# Editing a nanobody against an anti-sigma factor antagonist

The target is an anti-sigma factor antagonist from Calditrichota, possibly a single domain of it.

Target sequence: MREKTVHFVENQKGDVTILSVKGNLAHKEDMDKLNSYVMSVVEKNGPKIILDLKNVSMISSLGIGGIIRAMRLVREKKGDVKLTSVNASVRKVFDITKLNEIIEIHNSSESALEAFALNGPTGG

Starting nanobody and first template, numbered sequentially like the target: QVQLVESGGGLVQAGGSLRLSCAASGFTGNPARRAWYRQAPGKEREWVAAIYALIGETKYADSVKGRFTISRDNAKNTVYLQMNSLKPEDTAVYYCYVSRQGHYWGQGTQVTVSA

Folding the sequences together gives this model.
């Protein structure tokens, strides 16, 4: 039995929003939910986003495209998206698709938060 | 083992130029973001410039816009910081930085700008 619905648990740390992804990023519906949620967070909290993938065991090619789209939209708003807690099988997908050359991937949310703090107030 | 090695620092008069280099080794593939930071005596380390692997996008701190240029040579796994129109307030130790599964810093290179 496959989990049908991806959802997000939000945690705000200063001007950075951590989105814990609950479920897989496998289908178009999942990508639509991700992009809609990310943009709503950018509007209310600002454009510094951490996607915590600890609970994600699988990402499809559509999922990769969805993450890239979210990152581009956030960067257009003068922010960034950073990924954390990627397991070995998902990391292989990121290596093959070269996502690890497009988006910063950190071992933990703490490491990603430190990276945002190092960028300074303008997000650079 | 990841290593970042800066070079190109030195003493220069105000108005002068320097080019810093940061050679990276031990990474698989290109890091998504490479950056320069600096730390003046008695001050906190501050971000200076960044370059992103996607399309070579660059960003700069306001204090250096128009004077500094970050660039890269992916074949040599090297990032550069061209510093023009240097001012005494640019005096600092300059560090290159990569975040990829961790935080990696070079040893730093001293830049001193005399009046």
């Amino acid at each position: 039995m496959r989990e049908k619905t991806v959802h997000f648990v939000e945690n705000q740390k200063g001007d950075v929003t951590i989105l814990s992804v609950k479920g897989n990023l496998a289908h178009k519906e999942d990508m639509d939910k991700l992009n809609s949620y990310v943009m709503s967070v950018v509007e209310k909290n600002g454009p510094k986003i951490i996607l915590d993938l600890k609970n994600v065991s699988m990402i499809s090619s559509l999922g990769i495209g969805g993450i890239i789209r979210a990152m581009r939209l956030v960067r257009e708003k003068k922010g960034d998206v950073k990924l954390t807690s990627v397991n070995a099988s998902v990391r292989k997908v990121f290596d093959i698709t070269k996502l690890n050359e497009i988006i910063e991937i950190h071992n933990s949310s703490e490491s990603a938060l430190e990276a945002f703090a190092l960028n300074g107030p303008t997000g650079g | 083992q990841v290593q970042l090695v800066e070079s190109g620092g030195g003493l220069v008069q105000a108005g002068g130029s320097l080019r810093l280099s940061c050679a990276a080794s031990g990474f698989t593939g290109n890091p998504a973001r490479r950056a320069w930071y600096r730390q003046a005596p008695g001050k906190e380390r501050e971000w200076v410039a960044a370059i992103y692997a996607l399309i070579g996008e660059t960003k700069y701190a306001d204090s250096v816009k128009g004077r500094f240029t970050i660039s890269r040579d992916n074949a040599k796994n090297t990032v550069y910081l061209q510093m023009n129109s240097l001012k005494p307030e640019d005096t600092a130790v300059y560090y290159c930085y990569v975040s990829r599964q961790g935080h990696y810093w070079g040893q730093g290179t001293q830049v001193t700008v005399s009046a």

Every structure and binding outcome here is computed, and none is measured.

## 1. Positions 53 and 103

Do A53R and H103M improve predicted binding? No, they make it far worse. In the template, CDR3's H103 hydrogen-bonds to target S111 and rests against E114 and A115, while CDR2's A53 only grazes target E101. Methionine cannot replace those hydrogen bonds, but the mutant has no reliable pose to show which edit matters.

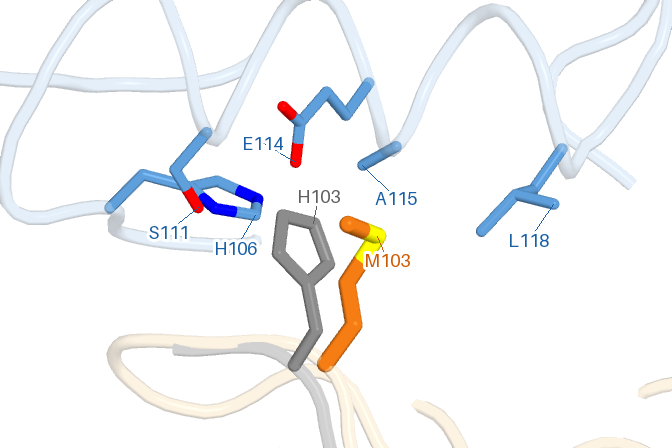
H103M near target S111, E114 and A115, with the old side chain gray, the new orange and the target blue. Only one of the repeated predictions is pictured each time, with dashes for its possible hydrogen bonds; the text follows the consensus of the predictions, so the two can differ.

## 2. Positions 52 and 101

Does the mutant with Y52R and Q101Y retain, exceed or fall short of the template's predicted binding? It exceeds it and becomes the template. Y101 keeps glutamine's backbone hydrogen bonds to target I105 and N107, and adds packing against both and R91. In CDR2, R52 still lies against target R75, now a like charge, but gains a salt bridge to D80. Either edit could supply the gain.

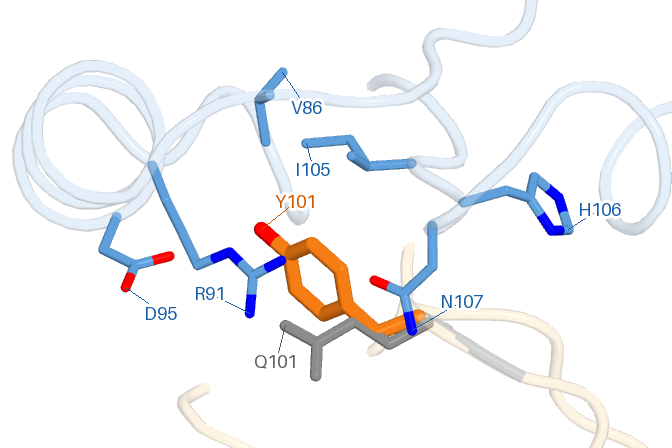
Q101Y beside target R91, I105 and N107.

## 3. Positions 33 and 101

If you try R33G with Y101R, what should the model predict? A steep decline, with no dependable pose. Glycine removes the CDR1 side chain that lies against target E104 and hydrogen-bonds to N119 and G124. Arginine at 101 might also be repelled by target R91.

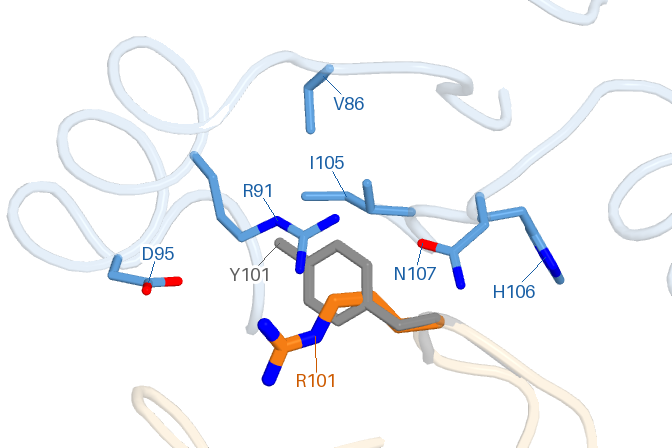
Y101R laid onto the template's pose, near target R91, D95 and I105.

## 4. Positions 97 and 101

Is the mutant with Y97D and Y101K predicted to be an improvement? No, it is a long step backward, and its placement is uncertain. Both CDR3 rings give way to charges. Aspartate would poorly suit the greasy target L118 that Y97 covers, and lysine would sit near target R91.

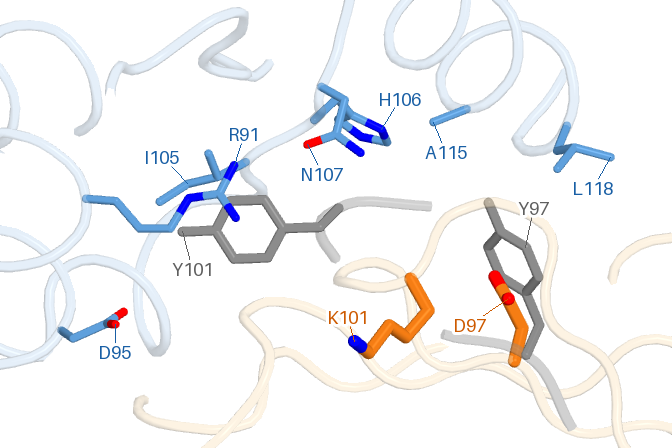
Y101K and Y97D laid onto the template's pose, near target R91, I105 and L118.

## 5. Positions 52 and 99

Suppose you introduce R52M and S99L: what happens to predicted binding? It decreases. M52 has no lasting target contact, so the D80 salt bridge goes. In CDR3, L99 packs against target E104 and H106 but cannot make serine's hydrogen bond to E104. CDR1 also loses contacts with target residues 101 to 103.

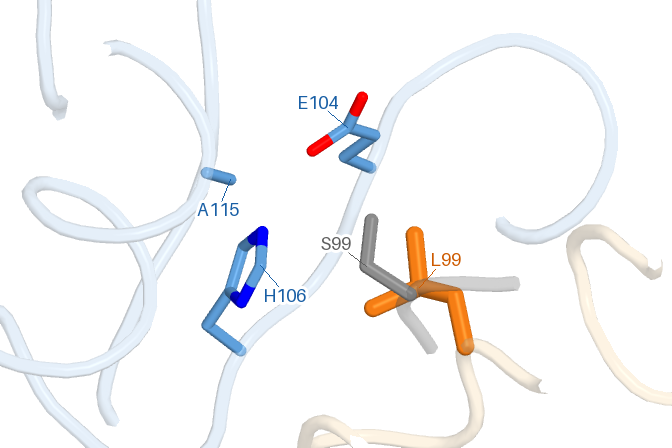
S99L beside target E104 and H106.

## 6. Positions 33 and 101

What affinity change is expected from R33T with Y101F? A large decrease. F101 keeps tyrosine's contacts. T33 hydrogen-bonds to target E104 but no longer reaches N119 or G124, which makes the shortened side chain the likelier cause.

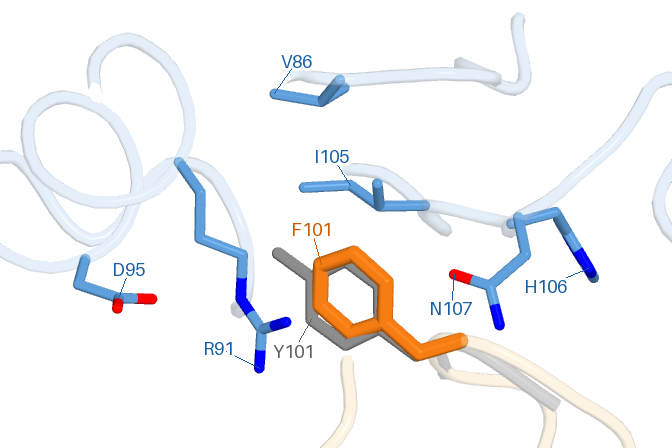
Y101F beside target R91, I105 and N107.

## 7. Positions 99 and 102

Do S99T and G102A improve predicted binding? No, they are roughly neutral, so the template stays. T99 trades the hydrogen bond to target E104 for packing against E104 and H106, suggesting that this bond is dispensable. Binder position 102 makes no lasting contact either way.

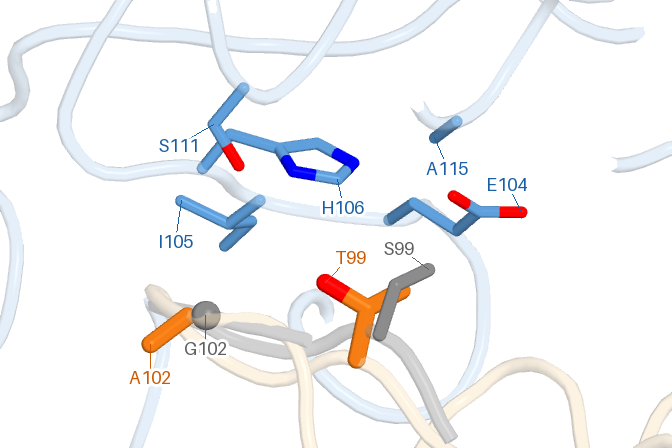
S99T and G102A near target E104, H106 and S111.

## 8. Positions 30 and 33

How does the mutant with N30Y and R33S compare with the template in predicted binding? It falls far short. In CDR1, Y30 preserves the backbone hydrogen bond to target E101 and adds packing. S33 bonds to target E104 but loses N119 and G124, so a short polar residue again seems a poor substitute for arginine.

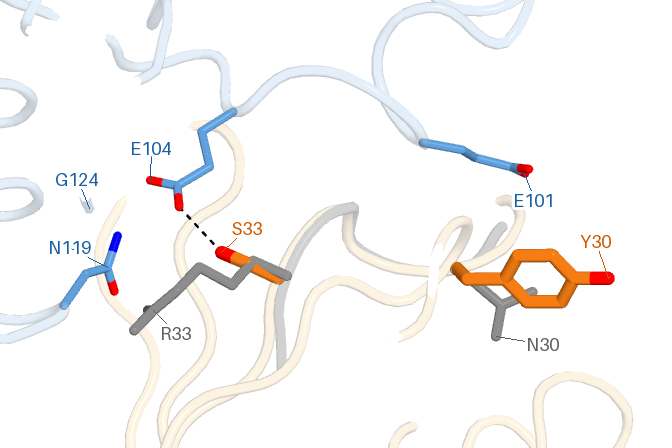
R33S and N30Y near target E101, E104 and N119.

## 9. Positions 54 and 97

What prediction would you anticipate for L54I with Y97E? A sharp decline. CDR2's residue 54 shifts from target I102 to E101, and E97 loses tyrosine's hold on target L118. Two hydrophobic contacts disappear together, and either loss could matter.

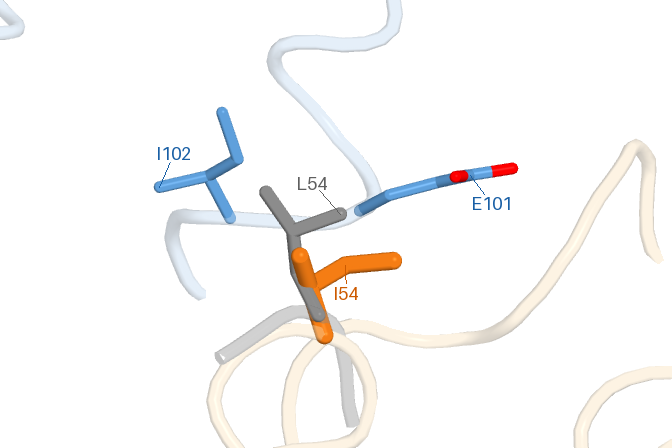
L54I beside target E101 and I102.

## 10. Positions 30 and 32

Are N30H and A32N predicted to improve on the template? No, they are a step backward. H30 keeps the backbone bond to target E101, and N32 adds a hydrogen bond to the backbone of target I102 while retaining alanine's packing. Binder R100 loses its bond to target N100, but the contacts do not clearly explain the decline.

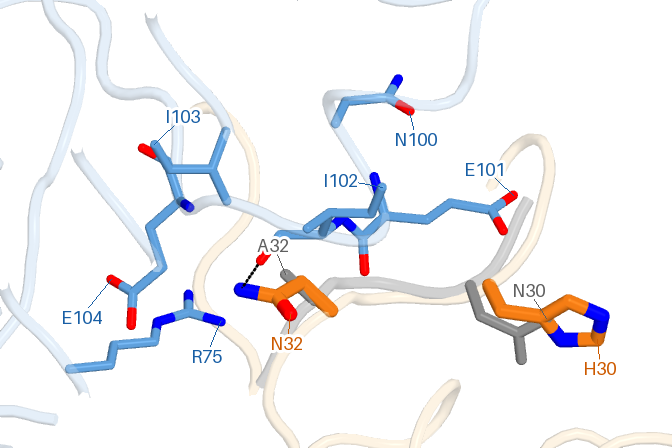
A32N and N30H near target E101, I102 and I103.

## 11. Positions 33 and 102

What happens to predicted binding if you introduce R33G and G102A? It drops steeply. G33 gives up all of arginine's contacts, while A102 just brushes target S111. Since G102A was tolerated in mutant 7, losing R33 is the probable cause.

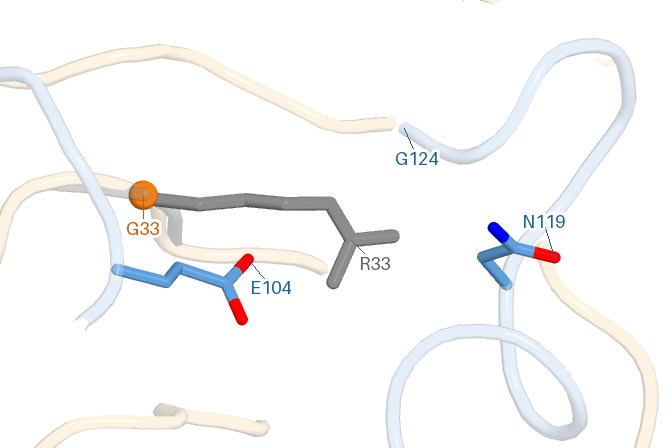
R33G near target E104, N119 and G124.

## 12. Positions 99 and 100

What is the expected affinity change with S99T and R100K? None to speak of. T99 again packs against target E104. In CDR3, K100 loses arginine's packing and backbone-directed hydrogen bond at target N100, contacts that appear to be optional.

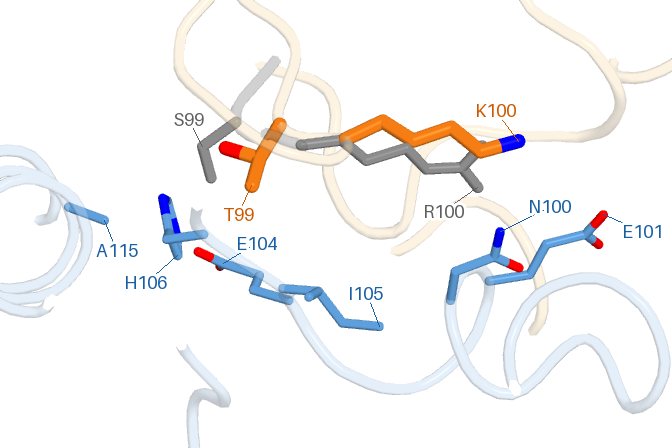
S99T and R100K near target N100, E104 and I105.

## 13. Positions 29 and 102

Do G29H and G102S improve predicted binding? No, it stays about level. Where CDR1's glycine hardly meets the target, H29 packs against D95, N100 and E101 and hydrogen-bonds to E101. S102 only skims target N107 and S111. Extra contacts need not mean a better design.

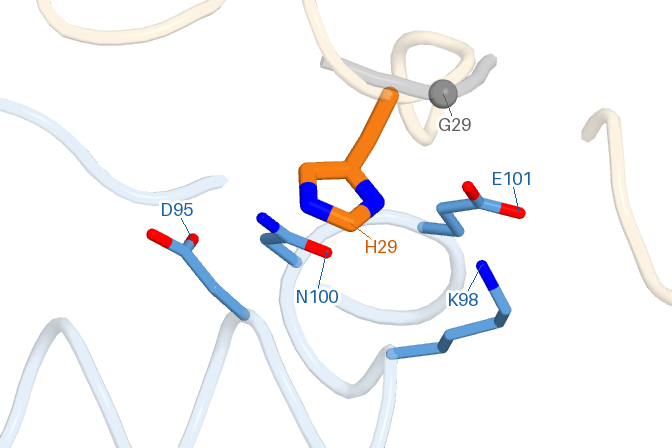
G29H beside target D95, N100 and E101.

## 14. Positions 50 and 100

Does the mutant with A50I and R100S retain, exceed or fall short of the template's predicted binding? It falls short. CDR2's I50 gains a contact with target P121, but S100 lets go of target N100, and binder R52 loses its salt bridge to D80. Losing N100 was tolerated in mutant 12, so the disturbance in CDR2 may matter more.

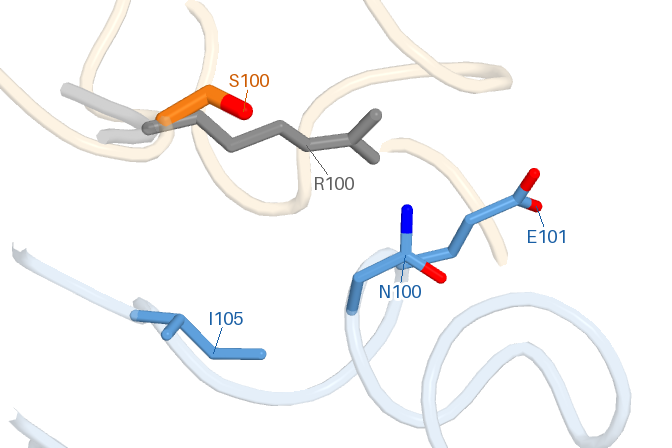
R100S near target N100, E101 and I105.

## 15. Positions 52 and 59

If you try R52K with K59T, what should the model predict? An improvement, and this mutant becomes the template. In CDR2, T59 settles against target G124, which lysine only grazed. K52 stays near target R75 but loses the D80 salt bridge. Binder A32 and S99 gain packing on target E104, and A53 on E101, so a small reseating may explain the benefit, though neither edit is isolated.

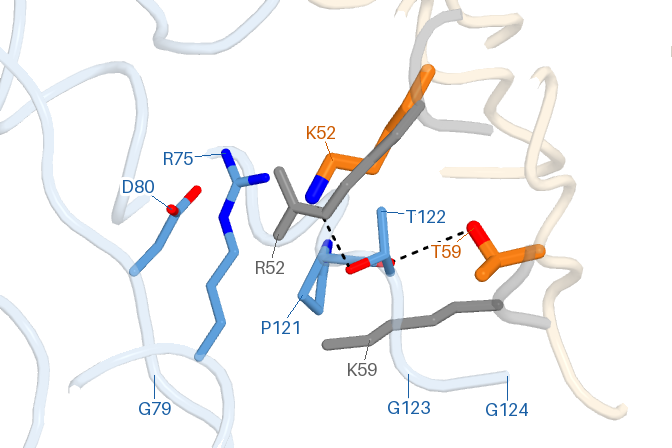
R52K and K59T near target R75, D80 and G124.

## 16. Positions 54 and 101

Is the mutant with L54F and Y101A predicted to be an improvement? No, it is roughly equal, and the template stays. A101 keeps only the backbone bond to target I105, shedding tyrosine's packing and its hydrogen bonds to D95 and N107. F54 extends beyond target I102 to I68, M71 and R72. One ring's gain may offset the other's loss.

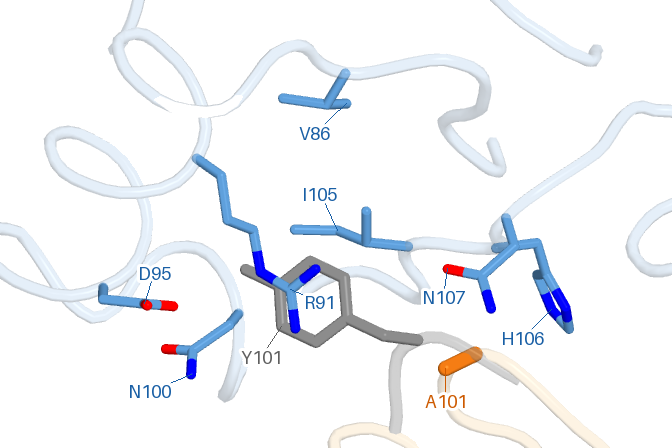
Y101A near target R91, D95 and I105.

## 17. Positions 29 and 97

Suppose you introduce G29A and Y97R: what happens to predicted binding? It falls sharply, leaving no trustworthy pose. Position 29 accepted the larger histidine in mutant 13, so suspicion falls on exchanging the ring over target L118 for a charge.

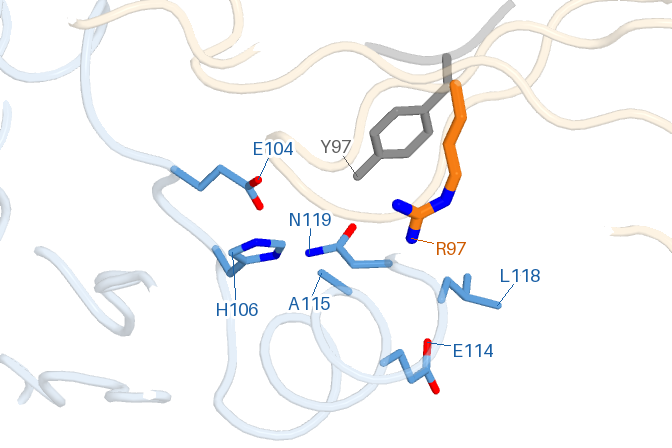
Y97R near target E114, A115 and L118.

## 18. Positions 52 and 101

What affinity change is expected from K52I with Y101F? A large decrease. I52 packs against target R75 and I102, while binder A53 and T59 lose their contacts. F101 lacks the hydroxyl to bond with target D95 and also leaves N100. Mutant 16 tolerated those losses at 101, which points tentatively to isoleucine unsettling CDR2.

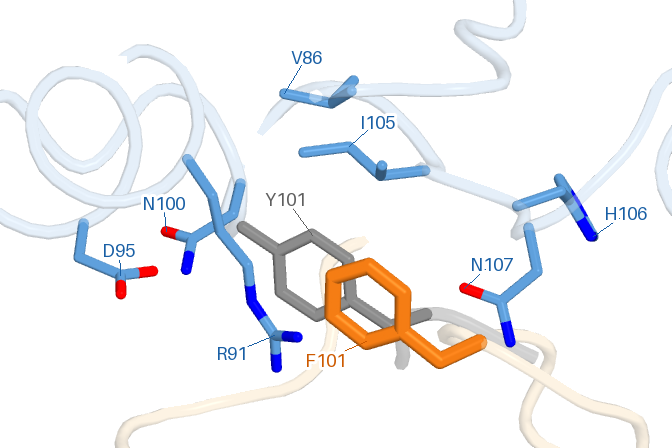
Y101F beside target R91, D95 and I105.

## 19. Positions 33 and 97

Do R33M and Y97P improve predicted binding? No, they make it far worse, with no credible pose. Methionine removes the positive charge beside target E104. Proline removes the ring from target L118 and may distort the strand leading into CDR3.

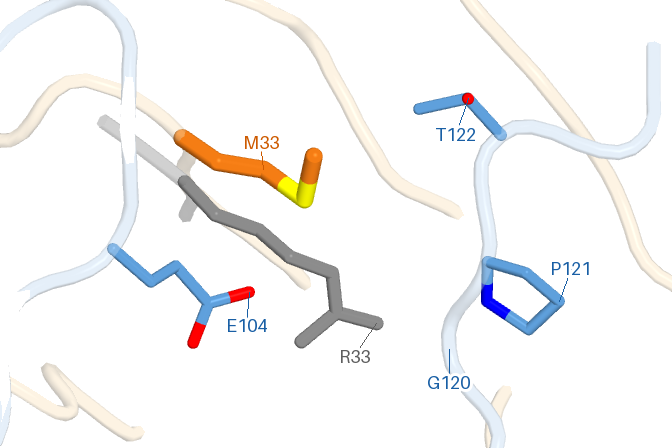
R33M laid onto the template's pose, near target E104, G120 and P121.

## What the target wants

The best design is mutant 15, which differs from the start by Y52K, K59T and Q101Y. Its predicted binding is far better than the start's, and its modelled interface is moderately confident.

Final sequence: QVQLVESGGGLVQAGGSLRLSCAASGFTGNPARRAWYRQAPGKEREWVAAIKALIGETTYADSVKGRFTISRDNAKNTVYLQMNSLKPEDTAVYYCYVSRYGHYWGQGTQVTVSA

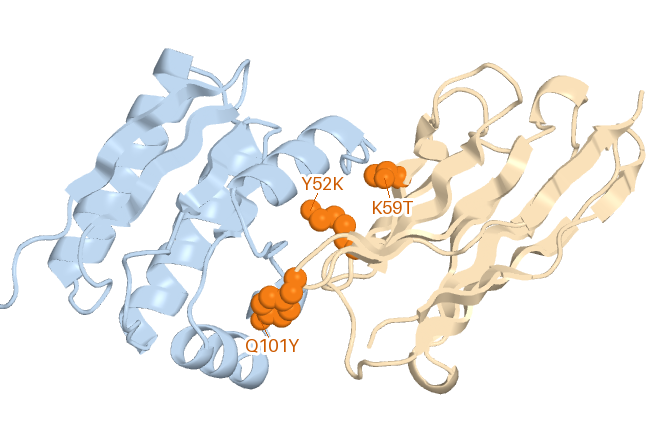
The final complex, with the target pale blue, the binder pale orange and side chains that differ from the start as orange spheres.

The predictions most consistently favor keeping binder R33, long and positive against target E104, and Y97, an aromatic ring that joins framework Y37 and W105 around target L118. Every mutant that replaces R33 or Y97 fares far worse, although each carries a second edit.

In CDR3, they favor a backbone at 101 that pairs with target I105, with tyrosine covering R91 and bonding to D95. Alanine there holds level when paired with F54. The polar H103 anchors to target S111, and position 99 accepts a small serine or threonine.

In CDR1, the favored residues are N30 and a small A32 against the target stretch from E101 to E104. In CDR2, they are lysine or arginine at 52, leucine or possibly phenylalanine at 54 against target I102, and threonine at 59 beside G124.

The predictions argue against short or uncharged residues at 33, and charges or proline at 97. Less firmly, they discourage aliphatic residues or methionine at 52, and positive charges at 101.